User: The target is a bacterial HEPN domain-containing protein, and the binder is an antibody Fv made of a VH and a VL.

Target sequence: MAGSIKALSKYRFERCFEELENSKILLDSGKFKLSLNRSYYSIFHAMRAVNVLDDFDSSKHSGVIAHFNQFHVKEGHFPKEASKIIRTASEMREHADYEDFFVASRQEAEEQFLKAEKFHNLVQDYLETMNIL

Starting Fv, each chain numbered sequentially: VH: DVQLQESGPSLVKPSQTLSLTCSVTGDSVTSQRWSWIRKFPGNRLEYMGFVNKDGETKYNPSLKSRISITRDTSKNQYYLDLNSVTTEDTATYYCANGRLSYWGQGTLVTVSA VL: DIVLTQSPATLSVTPGNSVSLSCRASQSIFSTLHWYQQKSHESPRLLIKYATERMSGIPSRFSGSGSGTDFTLSINSVETEDFGMYFCQQNRKGPYTFGGGTKLEIK

The two are predicted to dock like this:
């Protein structure tokens, strides 16, 4: 049981890294809307890597976010900045996915990529503390 | 504040085992990851390995089966054993915490016949 | 193994001037790059974690930048206490590795 939870957490965290790589490639290629999307999903997979330590999963993005905020940010495992990063990334992804004429700027894509990197680093420190990494 | 102090011999003969002790104060040896690092002549640093707070170890593959890191919770110490040393293992050896934010002062170990 | 290449090997500077130290990774490590200072007869001291995050107690004249493969440590208005060795270190992928160092010395 514990071993498979540890393995799943590592797998999801590696997905975070892969999405960060994709976001950077898209950003450098001028594909800013797609970069924003990948930055969000890197954050999403990092949250799932943490949430699985509580034996929690949800088919809904809002469920993943709510659990992470309530049981990890509120409990002091992450600074309140982590919740702000999640909110901004989720809003940008929703704009990119649902607004027909949404145009992402390079600045917006760069800012979200840097925030996703910050989130990755916070989760890496936490997973090391939890002996996952 | 966490403090780390290396101790052990300063001279080891080739083919012998190099054994070092790190004494930890200000924290428990079971509260986090603890590391060994060495600095060769010429300022090259090598990360040797760690022991996790649950006792799991991970070693630099370059050291293969020569390295062992263990700990003693009653003495609040952890240890480095490096087997079958050669003159190429001459270095200053450091103990450090997992984040490498606290380091011992270092101890020079010379491997010489 | 991920190789970290630091340049220049030696950097001579007059106190009061600013410098930049380079660290280049052989493959992407994102921002999982940390900077250390080692003065003569002292142990390494962590300055910057994750490329840009200055540790508590480190003067604001130190700053880090970069992501991916190219990283820079900048020292604004170098002070006499800043002379010594500087190392970068990565922990994205095992084995963890250090750069070869840059010696910062008085001109």
């Amino acid at each position: 049981m514990a071993g498979s939870i540890k393995a799943l957490s590592k797998y999801r965290f590696e997905r975070c890294f892969e999405e960060l790589e994709n976001s950077k490639i898209l950003l450098d290629s001028g594909k800013f809307k797609l970069s924003l999307n990948r930055s969000y999903y890197s954050i999403f997979h990092a949250m799932r890597a943490v949430n699985v330590l509580d034996d929690f999963d949800s088919s809904k993005h809002s469920g993943v976010i709510a659990h992470f905020n309530q049981f990890h940010v509120k409990e002091g495992h992450f600074p309140k900045e982590a919740s702000k990063i999640i909110r901004t990334a989720s809003e940008m992804r929703e704009h990119a996915d649902y607004e027909d004429f949404f145009v992402a700027s390079r600045q917006e894509a760069e800012e979200q990529f840097l925030k996703a990197e910050k989130f990755h680093n916070l989760v890496q420190d936490y997973l090391e503390t939890m002996n996952i990494l | 504040d966490v403090q780390l102090q290396e101790s052990g011999p300063s001279l080891v003969k080739p083919s012998q085992t190099l054994s070092l002790t790190c004494s930890v104060t200000g924290d428990s040896v079971t509260s986090q990851r603890w590391s060994w690092i060495r600095k060769f002549p010429g300022n090259r640093l090598e990360y040797m390995g760690f022991v996790n707070k649950d006792g799991e170890t991970k070693y630099n593959p370059s050291l293969k089966s020569r390295i062992s890191i263990t700990r003693d919770t009653s003495k609040n110490q952890y240890y480095l054993d490096l087997n079958s040393v050669t003159t190429e293992d001459t270095a200053t050896y450091y103990c450090a915490n997992g984040r490498l934010s606290y380091w011992g002062q270092g101890t020079l170990v010379t491997v010489s016949a | 193994d991920i190789v970290l290449t630091q340049s220049p090997a030696t950097l001579s500077v007059t106190p009061g001037n600013s410098v930049s130290l380079s660290c280049r990774a052989s493959q992407s490590i994102f921002s999982t790059l940390h900077w250390y200072q080692q003065k003569s007869h002292e142990s390494p001291r962590l300055l910057i974690k994750y490329a840009t995050e200055r540790m508590s107690g480190i003067p604001s004249r130190f700053s880090g930048s970069g992501s991916g493969t190219d990283f820079t440590l900048s020292i604004n208005s170098v002070e006499t206490e800043d002379f010594g060795m500087y190392f970068c270190q990565q922990n994205r992928k095992g084995p963890y590795t250090f750069g070869g160092g840059t010696k910062l010395e008085i001109k």

The structures and effects discussed here are all computed: each effect comes from how a structure prediction model scores the interface, and no experiment has confirmed any of them.

The first design combines three VH mutations: N52G in CDR-H2, with R99L and S101T in CDR-H3. N52 packs against the target's N131. R99 packs on the target's D125 and forms a salt bridge with it, while S101 has no steady contact. What happens?

Advisor: The predicted effect is positive, so all three mutations carry forward into the running best. G52 keeps only a faint contact with N131, and T101 still has no steady partner. L99 gives up the salt bridge but packs on both D125 and E128. Elsewhere, VH R33 gains a hydrogen bond to N131, and VH K53 now packs on M130. One plausible reason is that leucine's nonpolar packing makes up for the lost charge pair, but the three mutations arrive together and none can be credited alone.

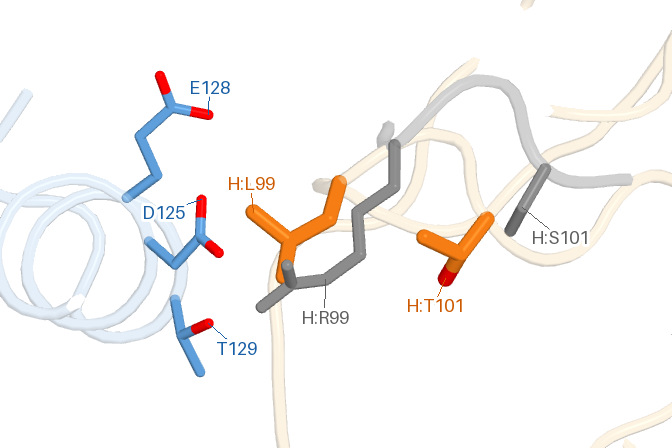
VH R99L and S101T, with the old side chains in gray, the new ones in orange and the target's D125, E128 and T129 in blue. These views use one predicted model apiece and draw its polar contacts as dashes; the text goes by what most predictions agree on, which may be fewer bonds.

User: The next design adds VH D54H and VL Y50L. D54, in CDR-H2, hydrogen-bonds to the target's N131 and packs on it. Y50, in CDR-L2, packs on the target's N121, Q124 and D125, and also hydrogen-bonds to D125. How do the replacements do?

Advisor: The modelled interface deteriorates sharply, and the running best is unchanged. The model doesn't settle on a reliable placement for this pair, so there are no new contacts to interpret. Leucine has neither an aromatic ring nor a hydroxyl, so losing tyrosine's mixed contacts may contribute. The design can't separate that from the change at D54.

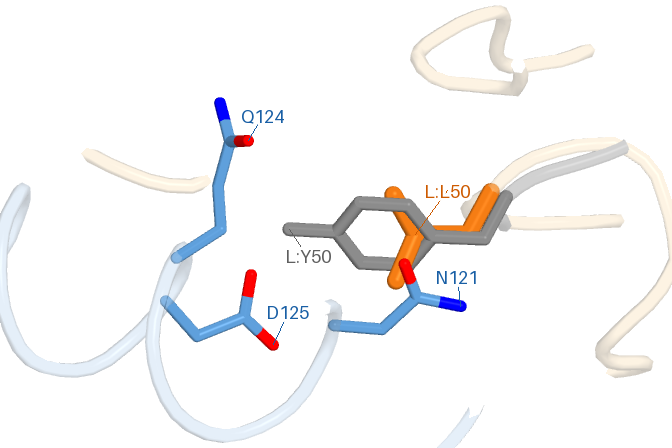
VL Y50L laid onto the earlier design's pose, near the target's N121, Q124 and D125.

User: What about VH R33M with VL F30Y? R33, in CDR-H1, hydrogen-bonds to the target's N131 and to the backbone of L133. F30, in CDR-L1, packs on the target's F17, L20, F113 and E117.

Advisor: For this pair the predicted effect is strongly negative, and neither mutation is kept. Again the predicted placement is too uncertain to read new contacts from. Methionine can't replace arginine's charge or its hydrogen bonds, which is a likely part of the problem. How much the extra hydroxyl at position 30 matters remains open.

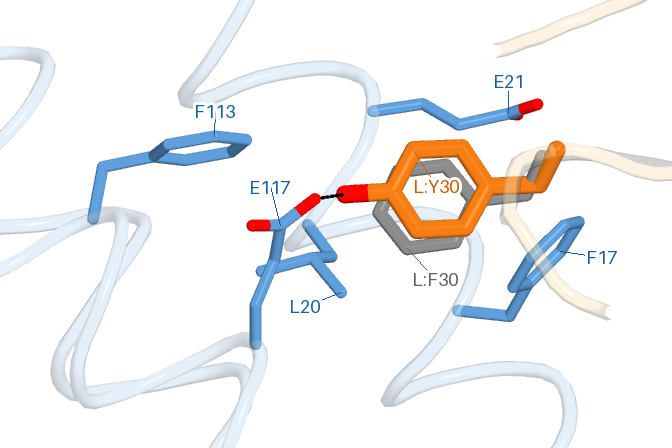
VL F30Y beside the target's F17, L20, E21, F113 and E117.

User: Now a single mutation: VH D54G. It removes the side chain that hydrogen-bonds to the target's N131 and packs on it. Can the loop do without it?

Advisor: Not according to the model: the predicted effect is negative, though not drastically so, and D54 stays. G54 makes no steady contact. VH E56 turns to N131, bonding to it and packing on it, but gives up its salt bridge with the target's K6. VH K53 also loses its packing on M130. The likely reason is that glycine has no side chain to offer N131, and E56 covers the gap only by leaving its own partner.

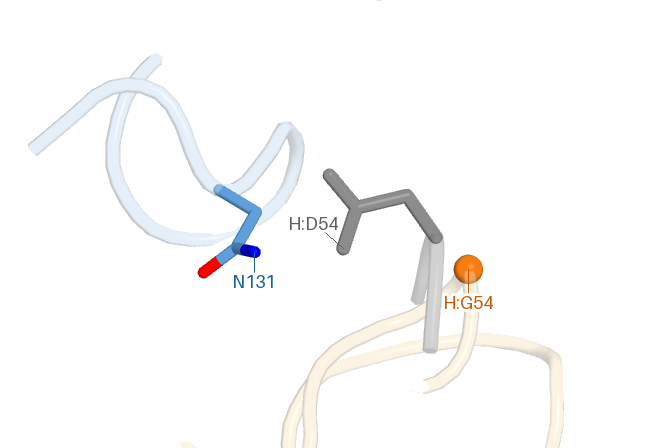
VH D54G facing the target's N131.

User: The next design pairs VH Q32R with VL Y50K. Q32, in CDR-H1, only grazes the target's T129. Y50 still has its packing on N121, Q124 and D125 and its hydrogen bond to D125. Could a lysine pair with D125 instead?

Advisor: Opposite charges make that reasonable to ask, but the modelled interface deteriorates by a large margin, and the running best stands. No dependable pose emerges, so whether K50 reaches D125 can't be said. Lysine brings a positive charge but no aromatic ring, and the loss of that ring may outweigh the charge. Q32R could also be contributing.

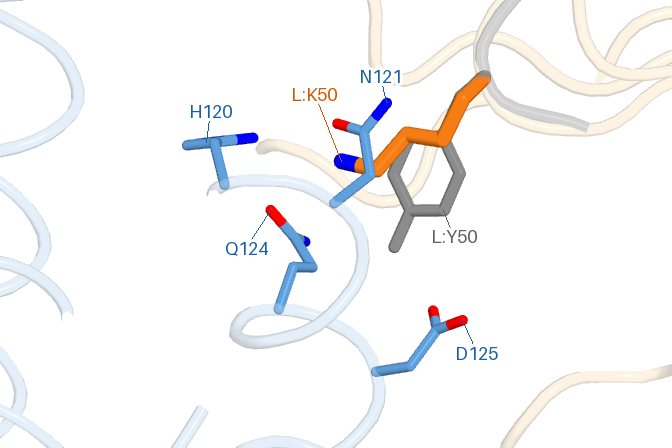
VL Y50K laid onto the earlier design's pose, near the target's H120, N121, Q124 and D125.

User: Three mutations come next: VH R33H, VL Y50T and VL N91D. R33 bonds to N131 and to the backbone of L133, and Y50 has the contacts already described. N91, in CDR-L3, hydrogen-bonds to the target's E128 and, through its own backbone, to Q124. What does the model say?

Advisor: It predicts a large negative effect, and all three are dropped. The new side chains have no trustworthy placement to describe. One likely factor is D91, which would bring a negative charge towards the acidic E128. With R33 and Y50 replaced at the same time, the blame can't be divided.

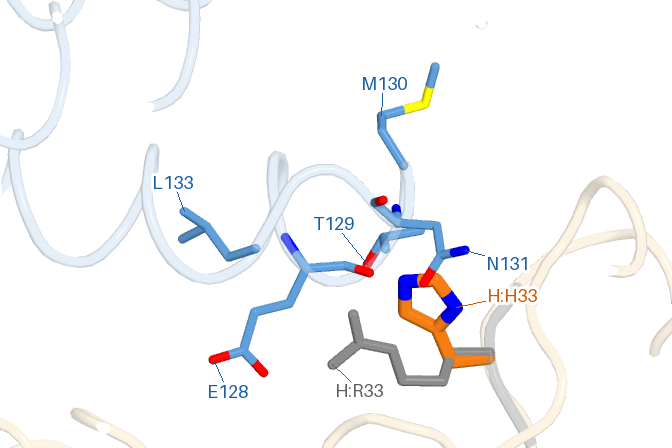
VH R33H laid onto the earlier design's pose, near the target's E128, T129, M130, N131 and L133.

User: Another triple: VH G98S in CDR-H3, VL S28N in CDR-L1 and VL Y50F. G98 lies lightly against the target's E128, and S28 lightly against E21. Phenylalanine keeps the ring of Y50 but not the hydroxyl. Is the ring enough?

Advisor: The predicted effect is negative, but less severe than in the earlier designs that changed Y50. The running best keeps its tyrosine. F50 still packs on N121 and D125 but loses the hydrogen bond to D125 and the packing on Q124. S98 and N28 add only slight contacts. The missing hydroxyl is a reasonable partial explanation, though the other two mutations may share in the loss.

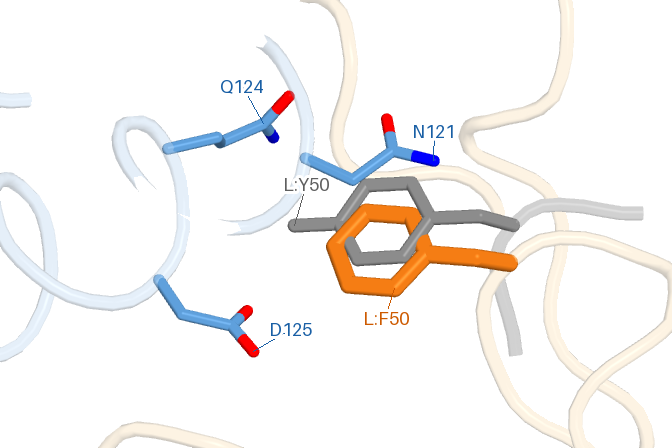
VL Y50F against the target's N121, Q124 and D125.

User: VH G98D is tested alone next. G98 only skims E128. Does an acidic side chain help there?

Advisor: The modelled interface deteriorates, so glycine stays. D98 does gain a hydrogen bond to the target's T129, and R33 gains packing on E128 and a bond to its backbone. But D98 sits close to E128 with the same negative charge, and K53 loses its packing on M130. Repulsion between the two acids is the simplest inference, and it would explain why an added hydrogen bond doesn't rescue the design.

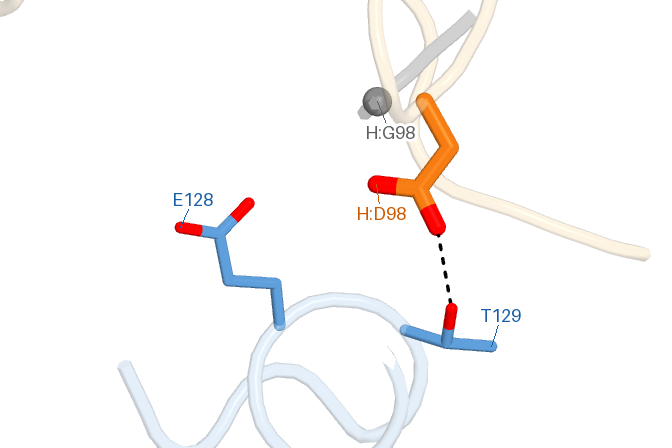
VH G98D near the target's E128 and T129.

User: Then two neighbouring VL mutations in CDR-L1: S31N and T32N. S31 hydrogen-bonds to the target's E117, while T32 barely meets H120 and Q124. What do two asparagines do?

Advisor: Here the predicted effect is positive, and both join the running best. N31 hydrogen-bonds to N121 instead of E117. N32 bonds to Q124 and packs on F17, far more than T32 managed. Around them, F30 trades packing on F113 for packing on H120, and both VH R33 and VL Y96 now pack on E128. Asparagine's longer polar side chain probably suits the amides of N121 and Q124, but the pair is tested only together.

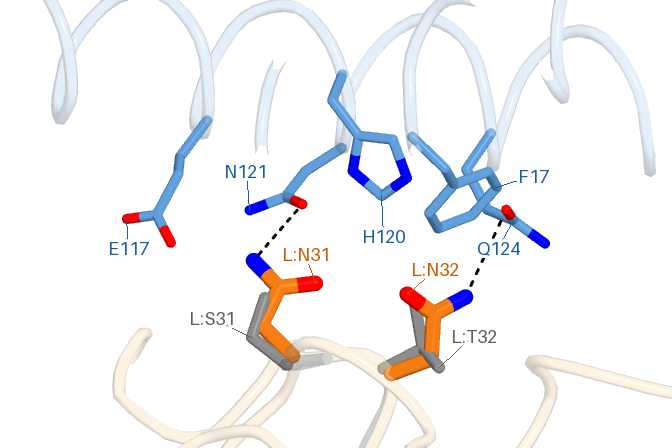
VL S31N and T32N among the target's F17, E117, H120, N121 and Q124.

User: The next design is the single mutation VL S28R, also in CDR-L1. S28 has only a slight contact with the target's E21. Does a long, positively charged side chain change much?

Advisor: The modelled interface improves, and R28 is carried forward. The contacts don't really explain it: R28 still only brushes E21, no salt bridge appears, and N32 loses its packing on F17. A positive charge near an acidic residue may be favorable even without a defined pairing, but that is a tentative reading.

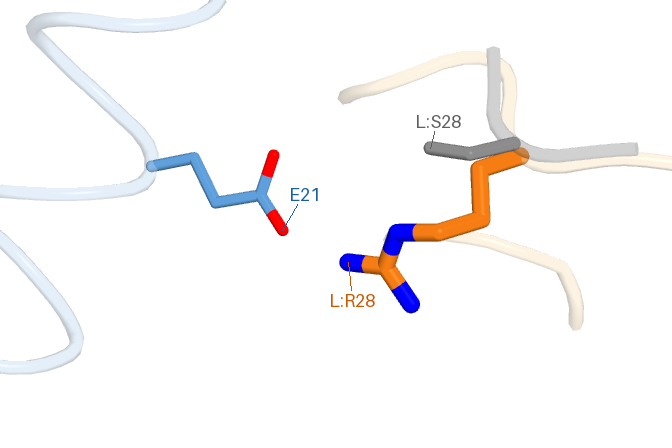
VL S28R beside the target's E21.

User: Now VH F50Y and G52P, both in CDR-H2, with VL F30Y. F50 and G52 each have only a marginal contact with N131. F30 packs on the target's F17, L20, E117 and H120. Do the added groups help?

Advisor: They add contacts, yet the predicted effect is strongly negative and the running best stays put. Y50 in VH bonds to N131, P52 packs on it, and Y30 in VL keeps its packing while bonding to E117. Meanwhile, the side chain of D54 loses its bond to N131 and its packing there, leaving only a bond from the D54 backbone, and K53 drops its packing on M130. That disruption may matter, but the contacts don't account for so large a loss.

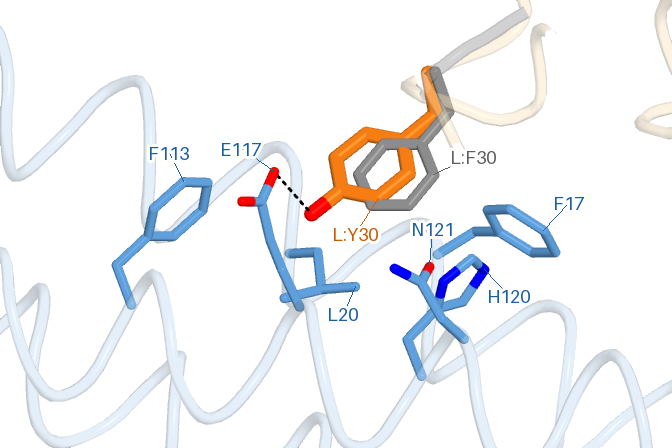
VL F30Y with the target's F17, L20, F113, E117, H120 and N121.

User: Back to VH D54, this time as the single mutation D54L. Aspartate still bonds to N131 and packs on it. Can a larger, nonpolar side chain take over?

Advisor: No, on this prediction: the interface deteriorates greatly, more than the glycine version did against its own running best. L54 leaves N131 and only touches M1. E56 again moves to N131, while R33 loses a salt bridge with E128 and VL E53 loses one with K118. Leucine can't form the side-chain hydrogen bond that aspartate offers, which fits the loss at N131.

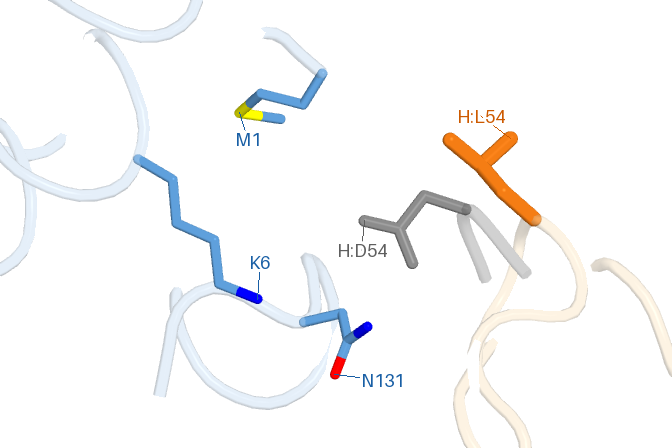
VH D54L near the target's M1, K6 and N131.

User: Next come VH L99N and VL N91L. L99 packs on D125 and E128. N91 bonds to E128 and, through its backbone, to Q124. In effect, a nonpolar residue turns polar and a polar one turns nonpolar.

Advisor: The predicted effect is negative, and large; both original residues stay. N99 finds no steady contact, and L91 just grazes Q124. R33 also loses its salt bridge with E128. The likely reason is that each position loses the chemistry it was using, packing at 99 and hydrogen bonding at 91, but the design doesn't show which loss matters more.

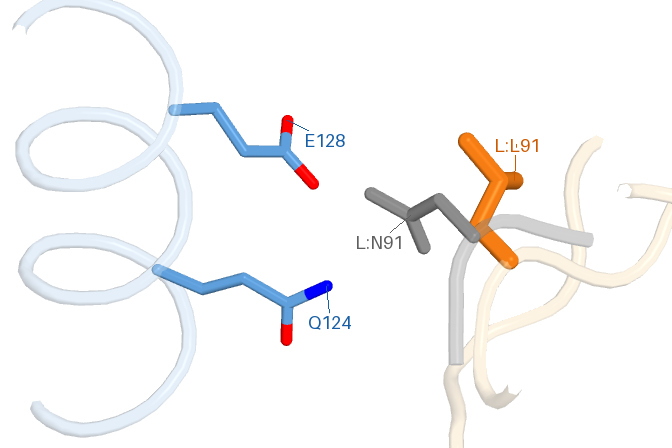
VL N91L near the target's Q124 and E128.

User: And VH K53G and G98K together with VL F30L? K53 packs on M130, G98 barely contacts E128, and F30 packs on F17, L20, E117 and H120. At position 98, lysine would have the opposite charge to E128.

Advisor: K98 does form a salt bridge with E128, yet the modelled interface deteriorates severely and the running best holds. G53 hardly meets N131, and L30 keeps F17, L20 and H120 but loses E117. D54 also loses its contacts with N131, and L99 its packing on D125. One new charge pair probably can't offset so many losses, though the share of each mutation is unknown.

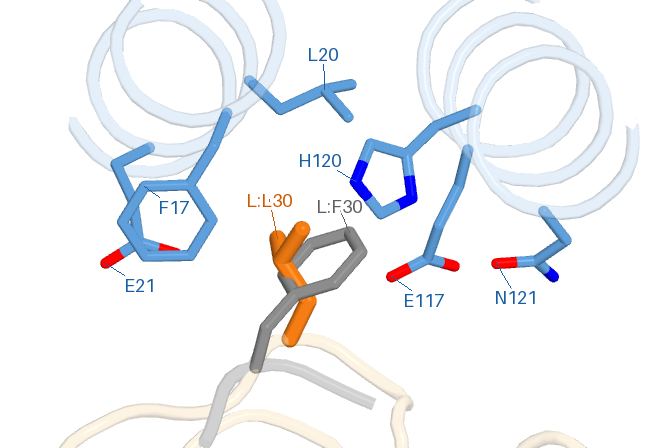
VL F30L among the target's F17, L20, E21, E117, H120 and N121.

User: Which design is best overall, and how does it compare with the start?

Advisor: It is the design reached with VL S28R. It carries N52G, R99L and S101T in VH, and S28R, S31N and T32N in VL. Its predicted improvement over the start is large, and the model places it with confidence.

Final Fv: VH: DVQLQESGPSLVKPSQTLSLTCSVTGDSVTSQRWSWIRKFPGNRLEYMGFVGKDGETKYNPSLKSRISITRDTSKNQYYLDLNSVTTEDTATYYCANGLLTYWGQGTLVTVSA VL: DIVLTQSPATLSVTPGNSVSLSCRASQRIFNNLHWYQQKSHESPRLLIKYATERMSGIPSRFSGSGSGTDFTLSINSVETEDFGMYFCQQNRKGPYTFGGGTKLEIK

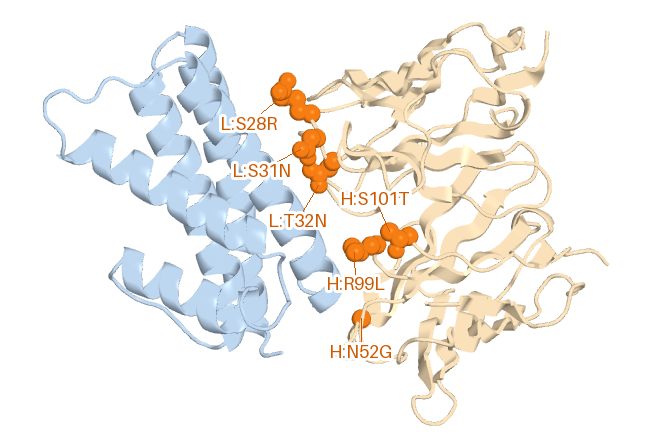
The whole final complex, with the target in pale blue, the binder in pale orange and the side chains that differ from the start as orange spheres.

User: So what does this target want from a binder?

Advisor: The predictions favor a mostly polar and charged interface with a few well-placed nonpolar contacts. In VH, position 54 wants an aspartate for N131; glycine and leucine both lose out when tested alone. Position 33 appears to want arginine, which reaches E128, N131 and the backbone of L133, although methionine and histidine are tried only alongside other mutations. Position 99 seems to suit a nonpolar side chain that packs on D125 and E128. Glycine looks best at 98: aspartate fails alone, and serine and lysine fail in combinations.

In VL, tyrosine at 50 offers both a ring and a hydroxyl to the N121, Q124 and D125 patch, and every design that replaces it does worse, always with other changes present. Phenylalanine at 30 fits beside F17 and L20; tyrosine and leucine appear only in losing combinations. Asparagine is favored at 31 and 32 as a pair, and at 91 it seems worth keeping for E128 and Q124. Arginine at 28 is favored on its own, for reasons the contacts leave unclear.

Other contacts in the final model are untested but worth preserving: VH E56 with K6, and in VL, K49 with D125, E53 with K118 and R92 with E14. The main things to avoid are extra negative charge near E128, nonpolar replacements where a side chain bonds to N131, and trading several established contacts for one new one. A new hydrogen bond or salt bridge is no guarantee of a better predicted interface.